# Side-chain swaps in a minibinder against dihydroneopterin aldolase

The target was bacterial 7,8-dihydroneopterin aldolase.

Target sequence: MDKIFFKQMYFYGYHGAYPEENRLGQRFYVDLELGLDLRPSALTDDLNKTVNYAEVYGAVRKEVEETQVQLVETLAERIADRLLQDFPIEQVLVRVTKPDPPIPGHYQAVGVEIFRSRA

Starting binder: RNYKEYDEPIRSYAQKLIRWLRGGSELDEEQRKEQRERLDELEDDRPDLREIKREVREALDELD

The two are predicted to dock like this:
């Protein structure tokens, strides 16, 4: 299936199960793949037959910046649900990444990646 | 008992945040206000937490 993608949209949020995450916050990266047939818009050069990138960005921003959940799994699920509800897409891949988690160890990042389709 | 060992994640985390704020963070005025409000909610009944809150506030103030 054809896709529109967003790479490494970054936001500052307060999601997490630890008090320092909820109080100090951290950066979150969101990657998306929006599954839809791109031929209708491409063959007609019609903006009304595709997805508005700024509206998608705004929807993701609201979920990351205006809510607070404990799990990145929950955040990813909320993003996927909102995008499937608000945009004419068939599928969505959502990756939520914490580049600076408050977890001791030697790694670059932790995160989740989920795939959801219109039921 | 060594409080530094218990609080290592929060100290390391706060240092990363301070470096990010001072290194040209992209927080806007509303986000800085929210950060201050959440910082005020952090309990500071220990000297190390009070120092962390002070340092983060200073980093936020430098952005204004």
């Amino acid at each position: 299936m054809d896709k529109i993608f967003f790479k490494q949209m970054y936001f500052y949020g307060y999601h997490g199960a630890y008090p320092e995450e909820n109080r100090l916050g951290q950066r979150f990266y969101v990657d998306l793949e929006l599954g839809l047939d791109l031929r209708p818009s491409a063959l007609t050069d019609d903006l009304n037959k595709t997805v508005n990138y700024a509206e998608v960005y705004g929807a993701v921003r609201k979920e990351v910046e205006e809510t607070q959940v404990q799990l990145v799994e929950t955040l990813a699920e909320r993003i996927a649900d909102r995008l499937l509800q608000d945009f004419p897409i068939e599928q969505v891949l959502v990756r939520v990444t914490k580049p600076d988690p408050p977890i001791p160890g030697h790694y670059q990042a932790v995160g989740v990646e989920i795939f959801r389709s219109r039921a | 008992r060594n409080y530094k060992e218990y609080d290592e994640p929060i100290r390391s985390y706060a240092q990363k945040l301070i470096r990010w704020l001072r290194g040209g963070s992209e927080l806007d005025e509303e986000q800085r206000k929210e950060q201050r409000e959440r910082l005020d909610e952090l309990e500071d009944d220990r000297p190390d937490l009070r120092e962390i809150k002070r340092e983060v506030r200073e980093a936020l103030d430098e952005l204004d």

All structures and effects on binding described here were computed rather than measured.

## The binder's first and second helices

The first mutant combined Pro9Ala, Tyr13Leu and Leu17Asn in helix 1 of the starting binder, which had no reliable placement on the target. Predicted binding improved, and the mutant became the running best. Ala9 packed against target Tyr18 and Pro102, and Leu13 against target Glu21, Leu24, Gln26 and Pro102. Asn17 hydrogen-bonded to target Tyr12 and the backbone of Leu24 and Gly25. Removing proline may also have steadied the helix, but the three contributions could not be separated.

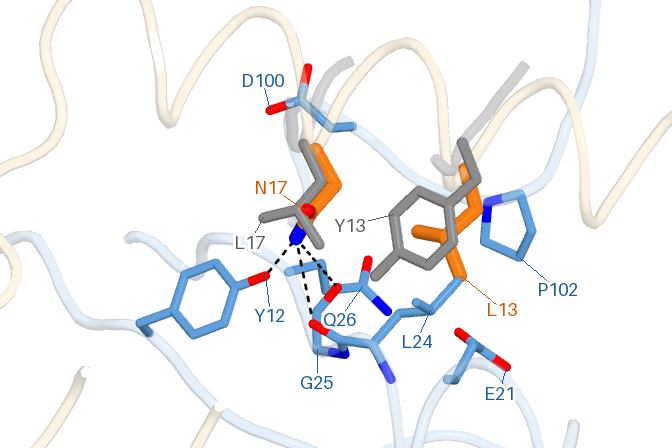
Tyr13Leu and Leu17Asn near target Tyr12, Leu24, Gly25 and Pro102, with old side chains gray, new ones orange and target residues blue. Throughout, dashed lines are the polar contacts of just the one model drawn; a bond that most other predictions lack is treated as absent in the text.

Leu13Asn and Ala14Leu replaced that new leucine and a neighbour that grazed target Leu24. This variant was predicted to be less able to bind, and was dropped. It had no dependable pose, perhaps because asparagine suited the nonpolar contacts poorly or Leu14 crowded them.

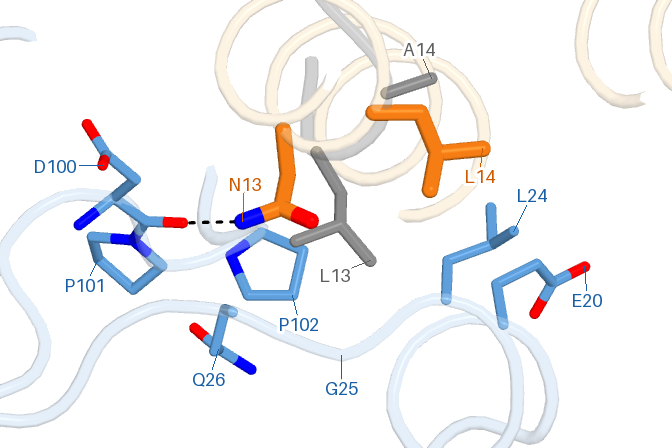
Leu13Asn and Ala14Leu near target Leu24, Gln26 and Pro102.

In helix 2, Gln35Ala removed hydrogen bonds to target Tyr12 and the Leu24 backbone, while Glu37Lys changed a residue without steady contacts. According to the prediction, this mutant bound better than the running best, and both swaps were kept. Ala35 only brushed target Tyr14 and Lys37 gained no partner, so the contacts did not explain the improvement.

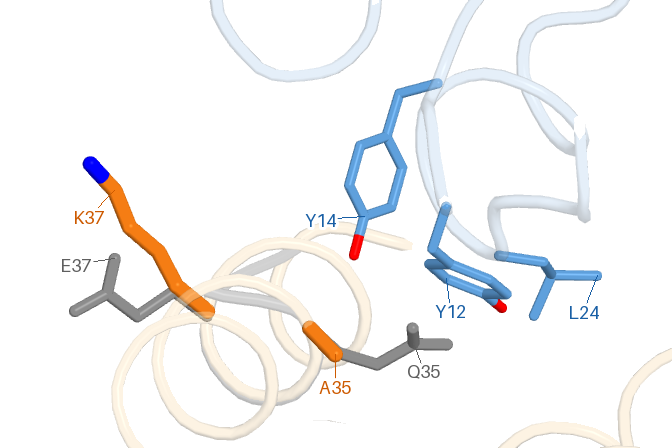
Gln35Ala and Glu37Lys with target Tyr12, Tyr14 and Leu24.

Glu8Gln altered a marginal contact with target Pro104, and Leu13Val shortened the side chain lying against target Leu24 and Pro102. Modelled binding was reduced, and neither was retained. Gln8 made no steady contact, Val13 reached only Pro102, and helix 1 lost packing on target Tyr18 and Pro104. Valine, shorter and less suited to helices, probably filled the site less well.

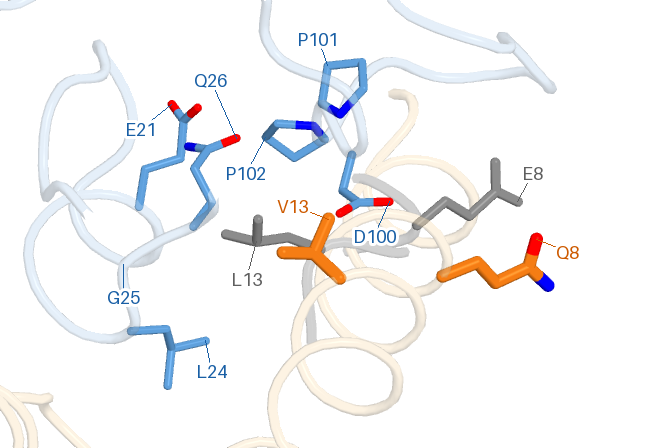
Leu13Val and Glu8Gln near target Glu21, Leu24, Gln26 and Pro102.

## The first loop and its flanking helices

Glu26Asp shortened a binder loop residue that had no steady partner. This single swap made a better predicted binder and was carried forward. Asp26 packed against target Tyr10 and hydrogen-bonded to it, suggesting that the shorter chain held its carboxylate in a more useful position.

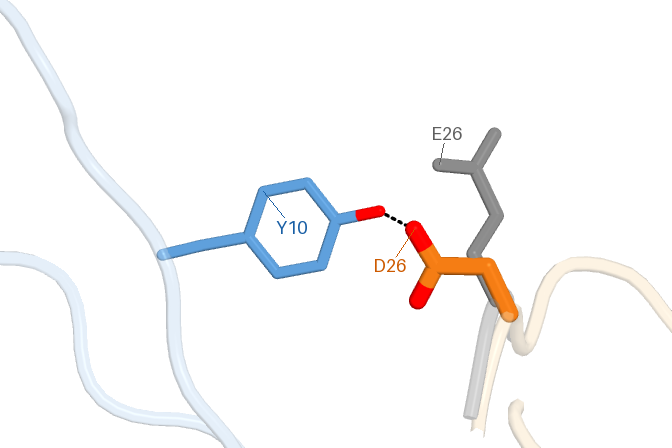
Glu26Asp beside target Tyr10.

Asp26Met replaced that aspartate and came with Lys16Arg. Lys16 had rested against target Asp100 and hydrogen-bonded to Tyr107 and the backbone of Pro101 and Ile103. Computed binding was far worse, and the running best stood. Met26 kept its packing but lost the hydrogen bond. Arg16 still bonded to target Tyr107 but exchanged both backbone partners for Gly105, so its broader head may have fitted that loop poorly.

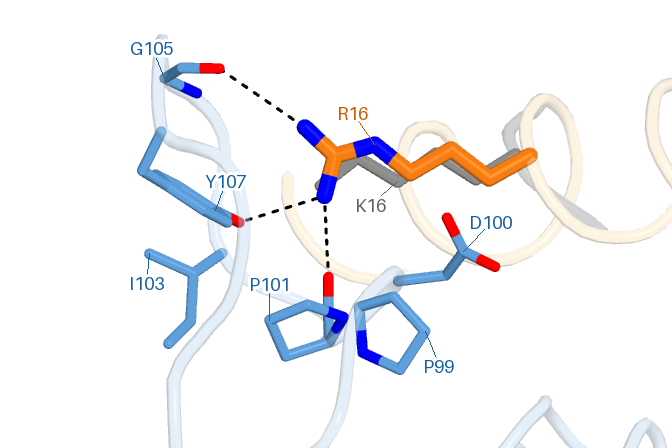
Lys16Arg among target Asp100, Pro101, Ile103, Gly105 and Tyr107.

Glu8Trp, Arg38Met and Ile52Met changed all three helices. Glu8 had grazed target Pro104, and Ile52 had packed on target Leu24. Arg38 had lain against target Tyr14 and Arg23, despite the latter's like charge, and hydrogen-bonded to Gln68 and the Asn22 backbone. Predicted binding was greatly weakened, and the mutant was discarded. No reliable pose remained, possibly because methionine could not supply arginine's hydrogen bonds.

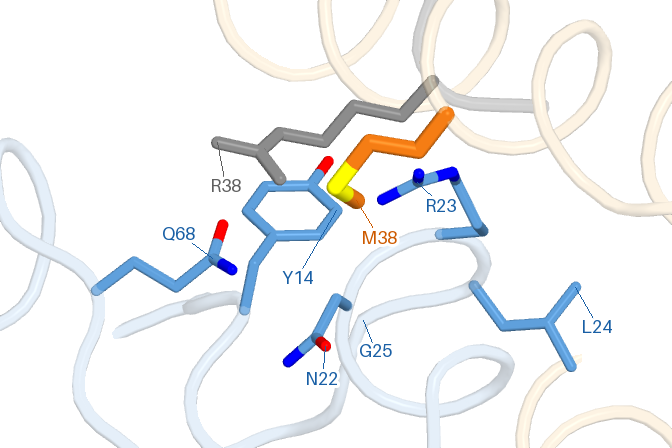
Arg38Met, laid onto the earlier design's pose, near target Tyr14, Asn22, Arg23 and Gln68.

Ser12Tyr and Leu42Tyr enlarged residues that touched, respectively, target Pro104 and target Glu20 and Arg23. The variant was expected to be far less able to bind and was set aside. The new rings hydrogen-bonded to the target's Gly105 backbone and Glu20, and binder Lys16 gained a salt bridge to target Asp100. However, Lys16 lost its bonds to target Pro101 and Tyr107, and binder Leu13 left target Leu24. The added bulk may have displaced more valuable contacts.

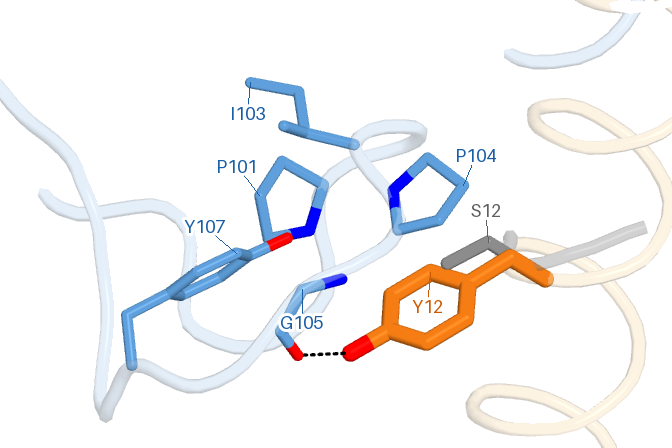
Ser12Tyr beside target Ile103, Pro104 and Gly105.

Glu29Lys reversed a charge in helix 2 that had no steady target contact. The prediction showed essentially no difference from the running best, which stayed in place. Lys29 likewise found no partner, consistent with a position outside the interface.

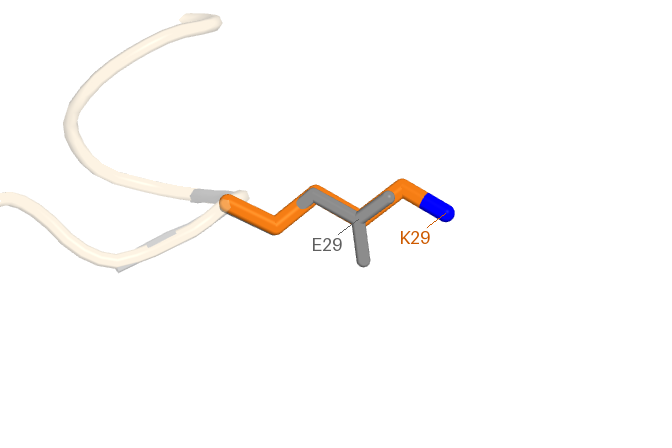
Glu29Lys, with no target residue close enough to be drawn.

## Binder position 16 and its surroundings

Lys16Val removed the amine that bonded to the target loop around Pro101, and Trp20Tyr shrank a ring packed against target Tyr12 and Arg27. Modelled binding fell sharply, and both swaps were rejected. Tyr20 kept those partners, but Val16 retained only its packing on target Asp100. Binder Leu13 also lost target Pro102, and binder Asp26 lost target Tyr10, suggesting a wider loosening.

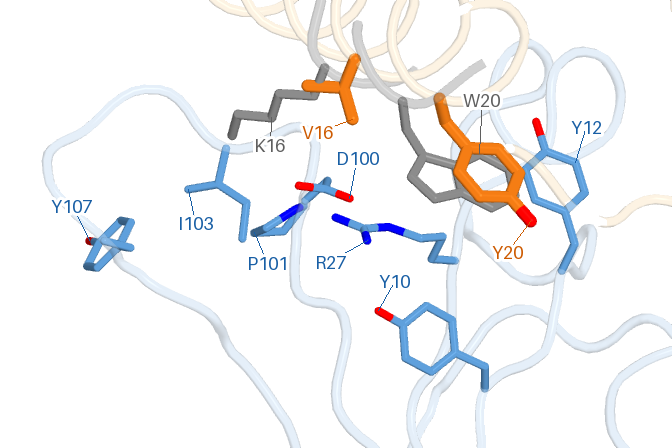
Trp20Tyr and Lys16Val with target Tyr12, Arg27, Asp100 and Tyr107.

Lys16Leu replaced the same lysine, alongside Glu41Lys at a residue salt-bridged to target Arg23. The pair made a much poorer predicted binder and was not kept. Leu16 touched target Asp100 without hydrogen bonding, and helix 1 lost packing elsewhere. Lys41 scarcely met Arg23, plausibly because like charges repel.

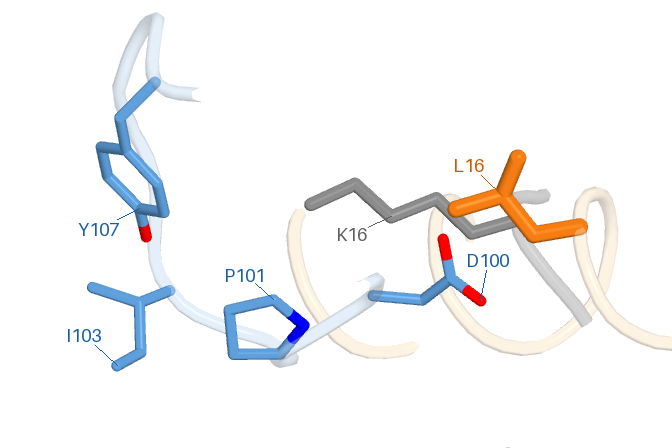
Lys16Leu near target Asp100, Pro101, Ile103 and Tyr107.

Ile10Gln changed a residue packed on target Tyr18 and Glu20, while Lys16Ile and Arg38Gly replaced two hydrogen-bond donors. Computed binding was far worse, leaving the running best unchanged. No credible pose emerged, perhaps because several anchors went at once.

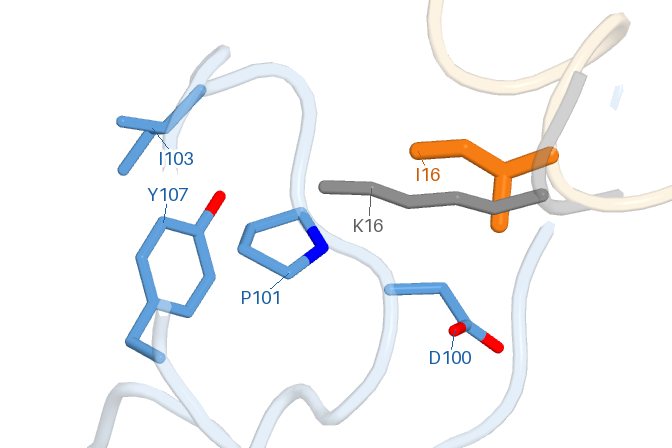
Lys16Ile, laid onto the earlier design's pose, near target Asp100, Pro101, Ile103 and Tyr107.

## The surface around target Arg23

Asp26Glu lengthened the residue bonded to target Tyr10, and Glu41Asp shortened the one salt-bridged to target Arg23. Predicted binding was weakened, and neither swap was adopted. Glu26 again lacked a steady contact, while Asp41 touched Arg23 without the bridge. Both charges were conserved, so side-chain length seemed to matter.

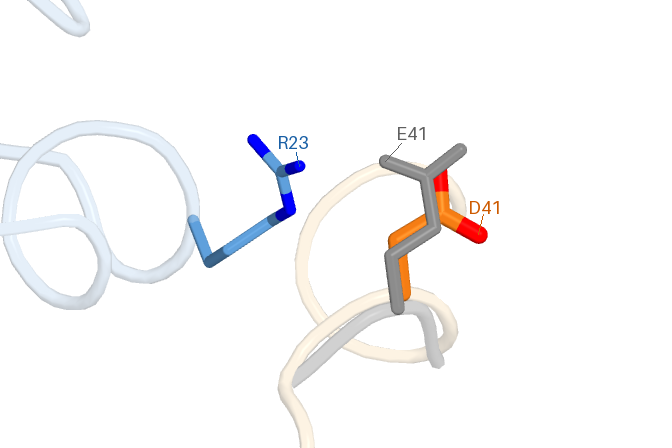
Glu41Asp beside target Arg23.

Trp20Glu and Arg38Asp put acids in place of the ring on target Tyr12 and Arg27 and the arginine bonded to target Asn22 and Gln68. This variant was predicted to be far less able to bind and was dropped. It had no settled pose. Asp38 might have complemented target Arg23, but any such benefit apparently failed to offset the loss of two large side chains.

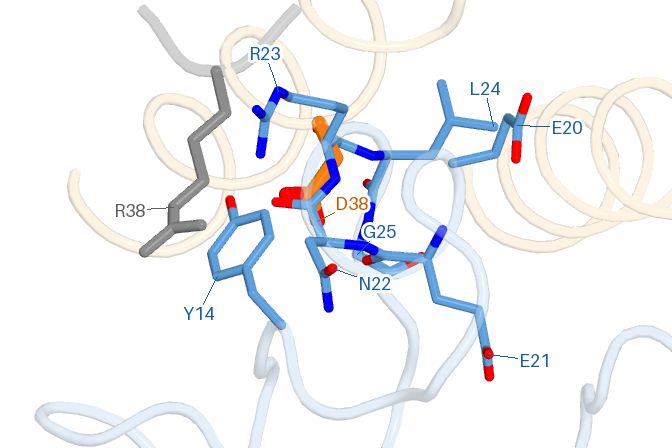
Arg38Asp, laid onto the earlier design's pose, near target Tyr14, Asn22 and Arg23.

Arg38Tyr replaced that arginine alongside Leu39Val, at a residue grazing target Arg23 and Leu24, and Leu42Ile, at one packed on target Glu20 and Arg23. According to the prediction, the mutant bound far worse, and it was discarded. Its placement was again uncertain, as with every mutant lacking Arg38, although that position was never changed alone.

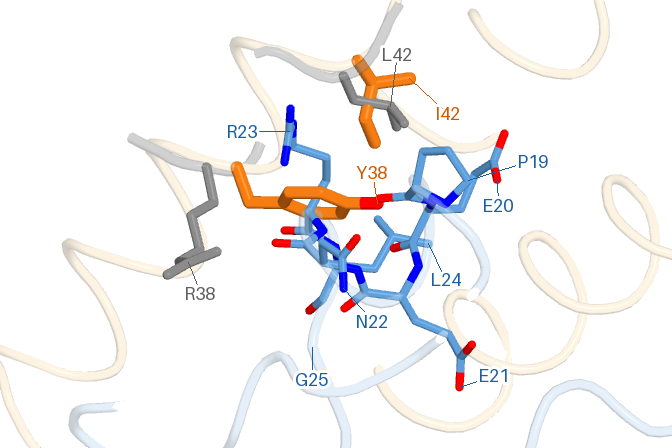
Arg38Tyr and Leu42Ile, laid onto the earlier design's pose, near target Glu20, Asn22 and Arg23.

Leu42Phe enlarged the same contact with target Glu20 and Arg23, and Asp48Ile changed a helix 3 residue with no steady partner. Modelled binding was enhanced, giving a new running best. Phe42 additionally reached target Leu24, on which binder Val56 replaced Ile52, while Ile48 made no lasting contact. Either the broader ring or an indirect effect on helix 3 could have helped.

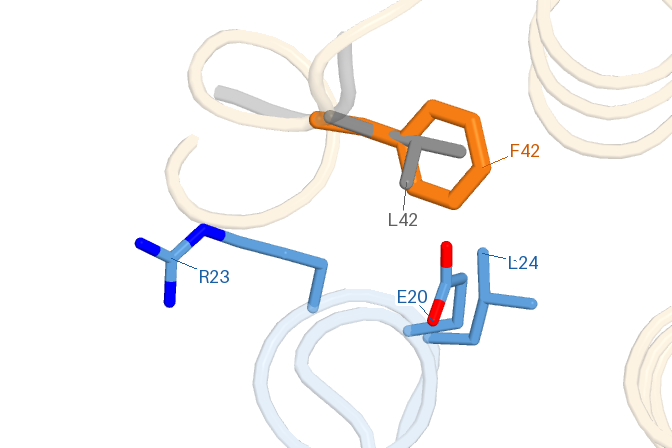
Leu42Phe against target Glu20, Arg23 and Leu24.

Phe42Leu then withdrew that ring, together with Gln15Asp and Glu29Lys at positions without steady contacts. The combination made a better predicted binder and was kept. Asp15 and Lys29 still had no partners, and Leu42 no longer reached target Leu24. However, binder Ile52 returned to Leu24 and binder Leu49 met target Glu20, so helix 3 may have seated better. Phenylalanine was evidently dispensable in this background.

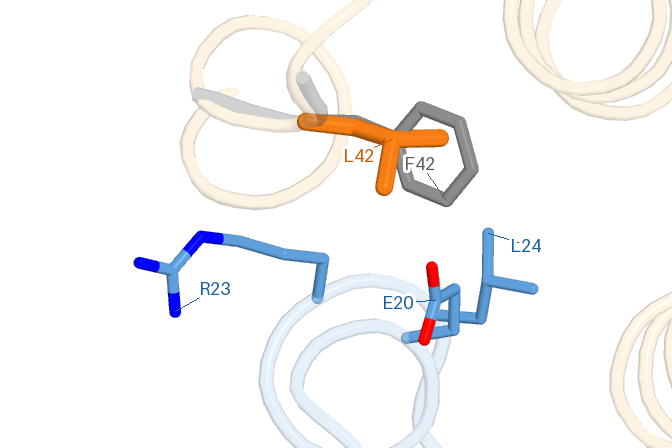
Phe42Leu against target Glu20, Arg23 and Leu24.

## What the target asks of a binder

This last mutant was the overall best, with a confidently modelled interface and far better predicted binding than the start. It carried Pro9Ala, Tyr13Leu, Gln15Asp, Leu17Asn, Glu26Asp, Glu29Lys, Gln35Ala, Glu37Lys and Asp48Ile.

Final binder: RNYKEYDEAIRSLADKNIRWLRGGSDLDKEQRKEARKRLDELEDDRPILREIKREVREALDELD

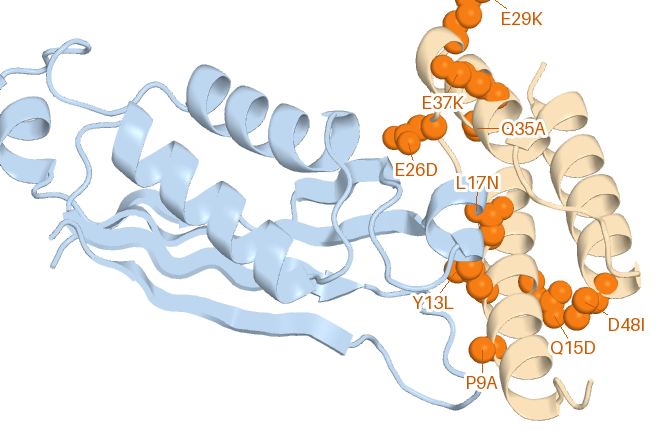
The final complex, with the target pale blue, the binder pale orange and side chains that differ from the start as orange spheres.

The predictions favored nonpolar packing bordered by precisely placed hydrogen bonds. Binder Tyr6, Ala9 and Ile10 covered target Tyr18, and Leu13 spanned target Leu24 and Pro102. Trp20 supplied a broad ring for target Tyr12 and Arg27, while binder Leu42, Leu49, Ile52 and Val56 covered the target stretch from Glu20 to Leu24.

The preferred polar residues were Lys16 for the target loop from Asp100 to Tyr107, Asn17 for target Tyr12 and the nearby backbone, Asp26 for target Tyr10, and Arg38 for target Asn22 and Gln68. Glutamate was also favored at binder position 41, although its salt bridge to target Arg23 was absent from the final model.

The predictions argued against replacing binder Lys16 or Arg38, shortening Leu13, lengthening Asp26, or installing tyrosines at positions 12 and 42 together. Only Glu26Asp improved predicted binding as a lone swap, so the other preferences remained inferences from combinations.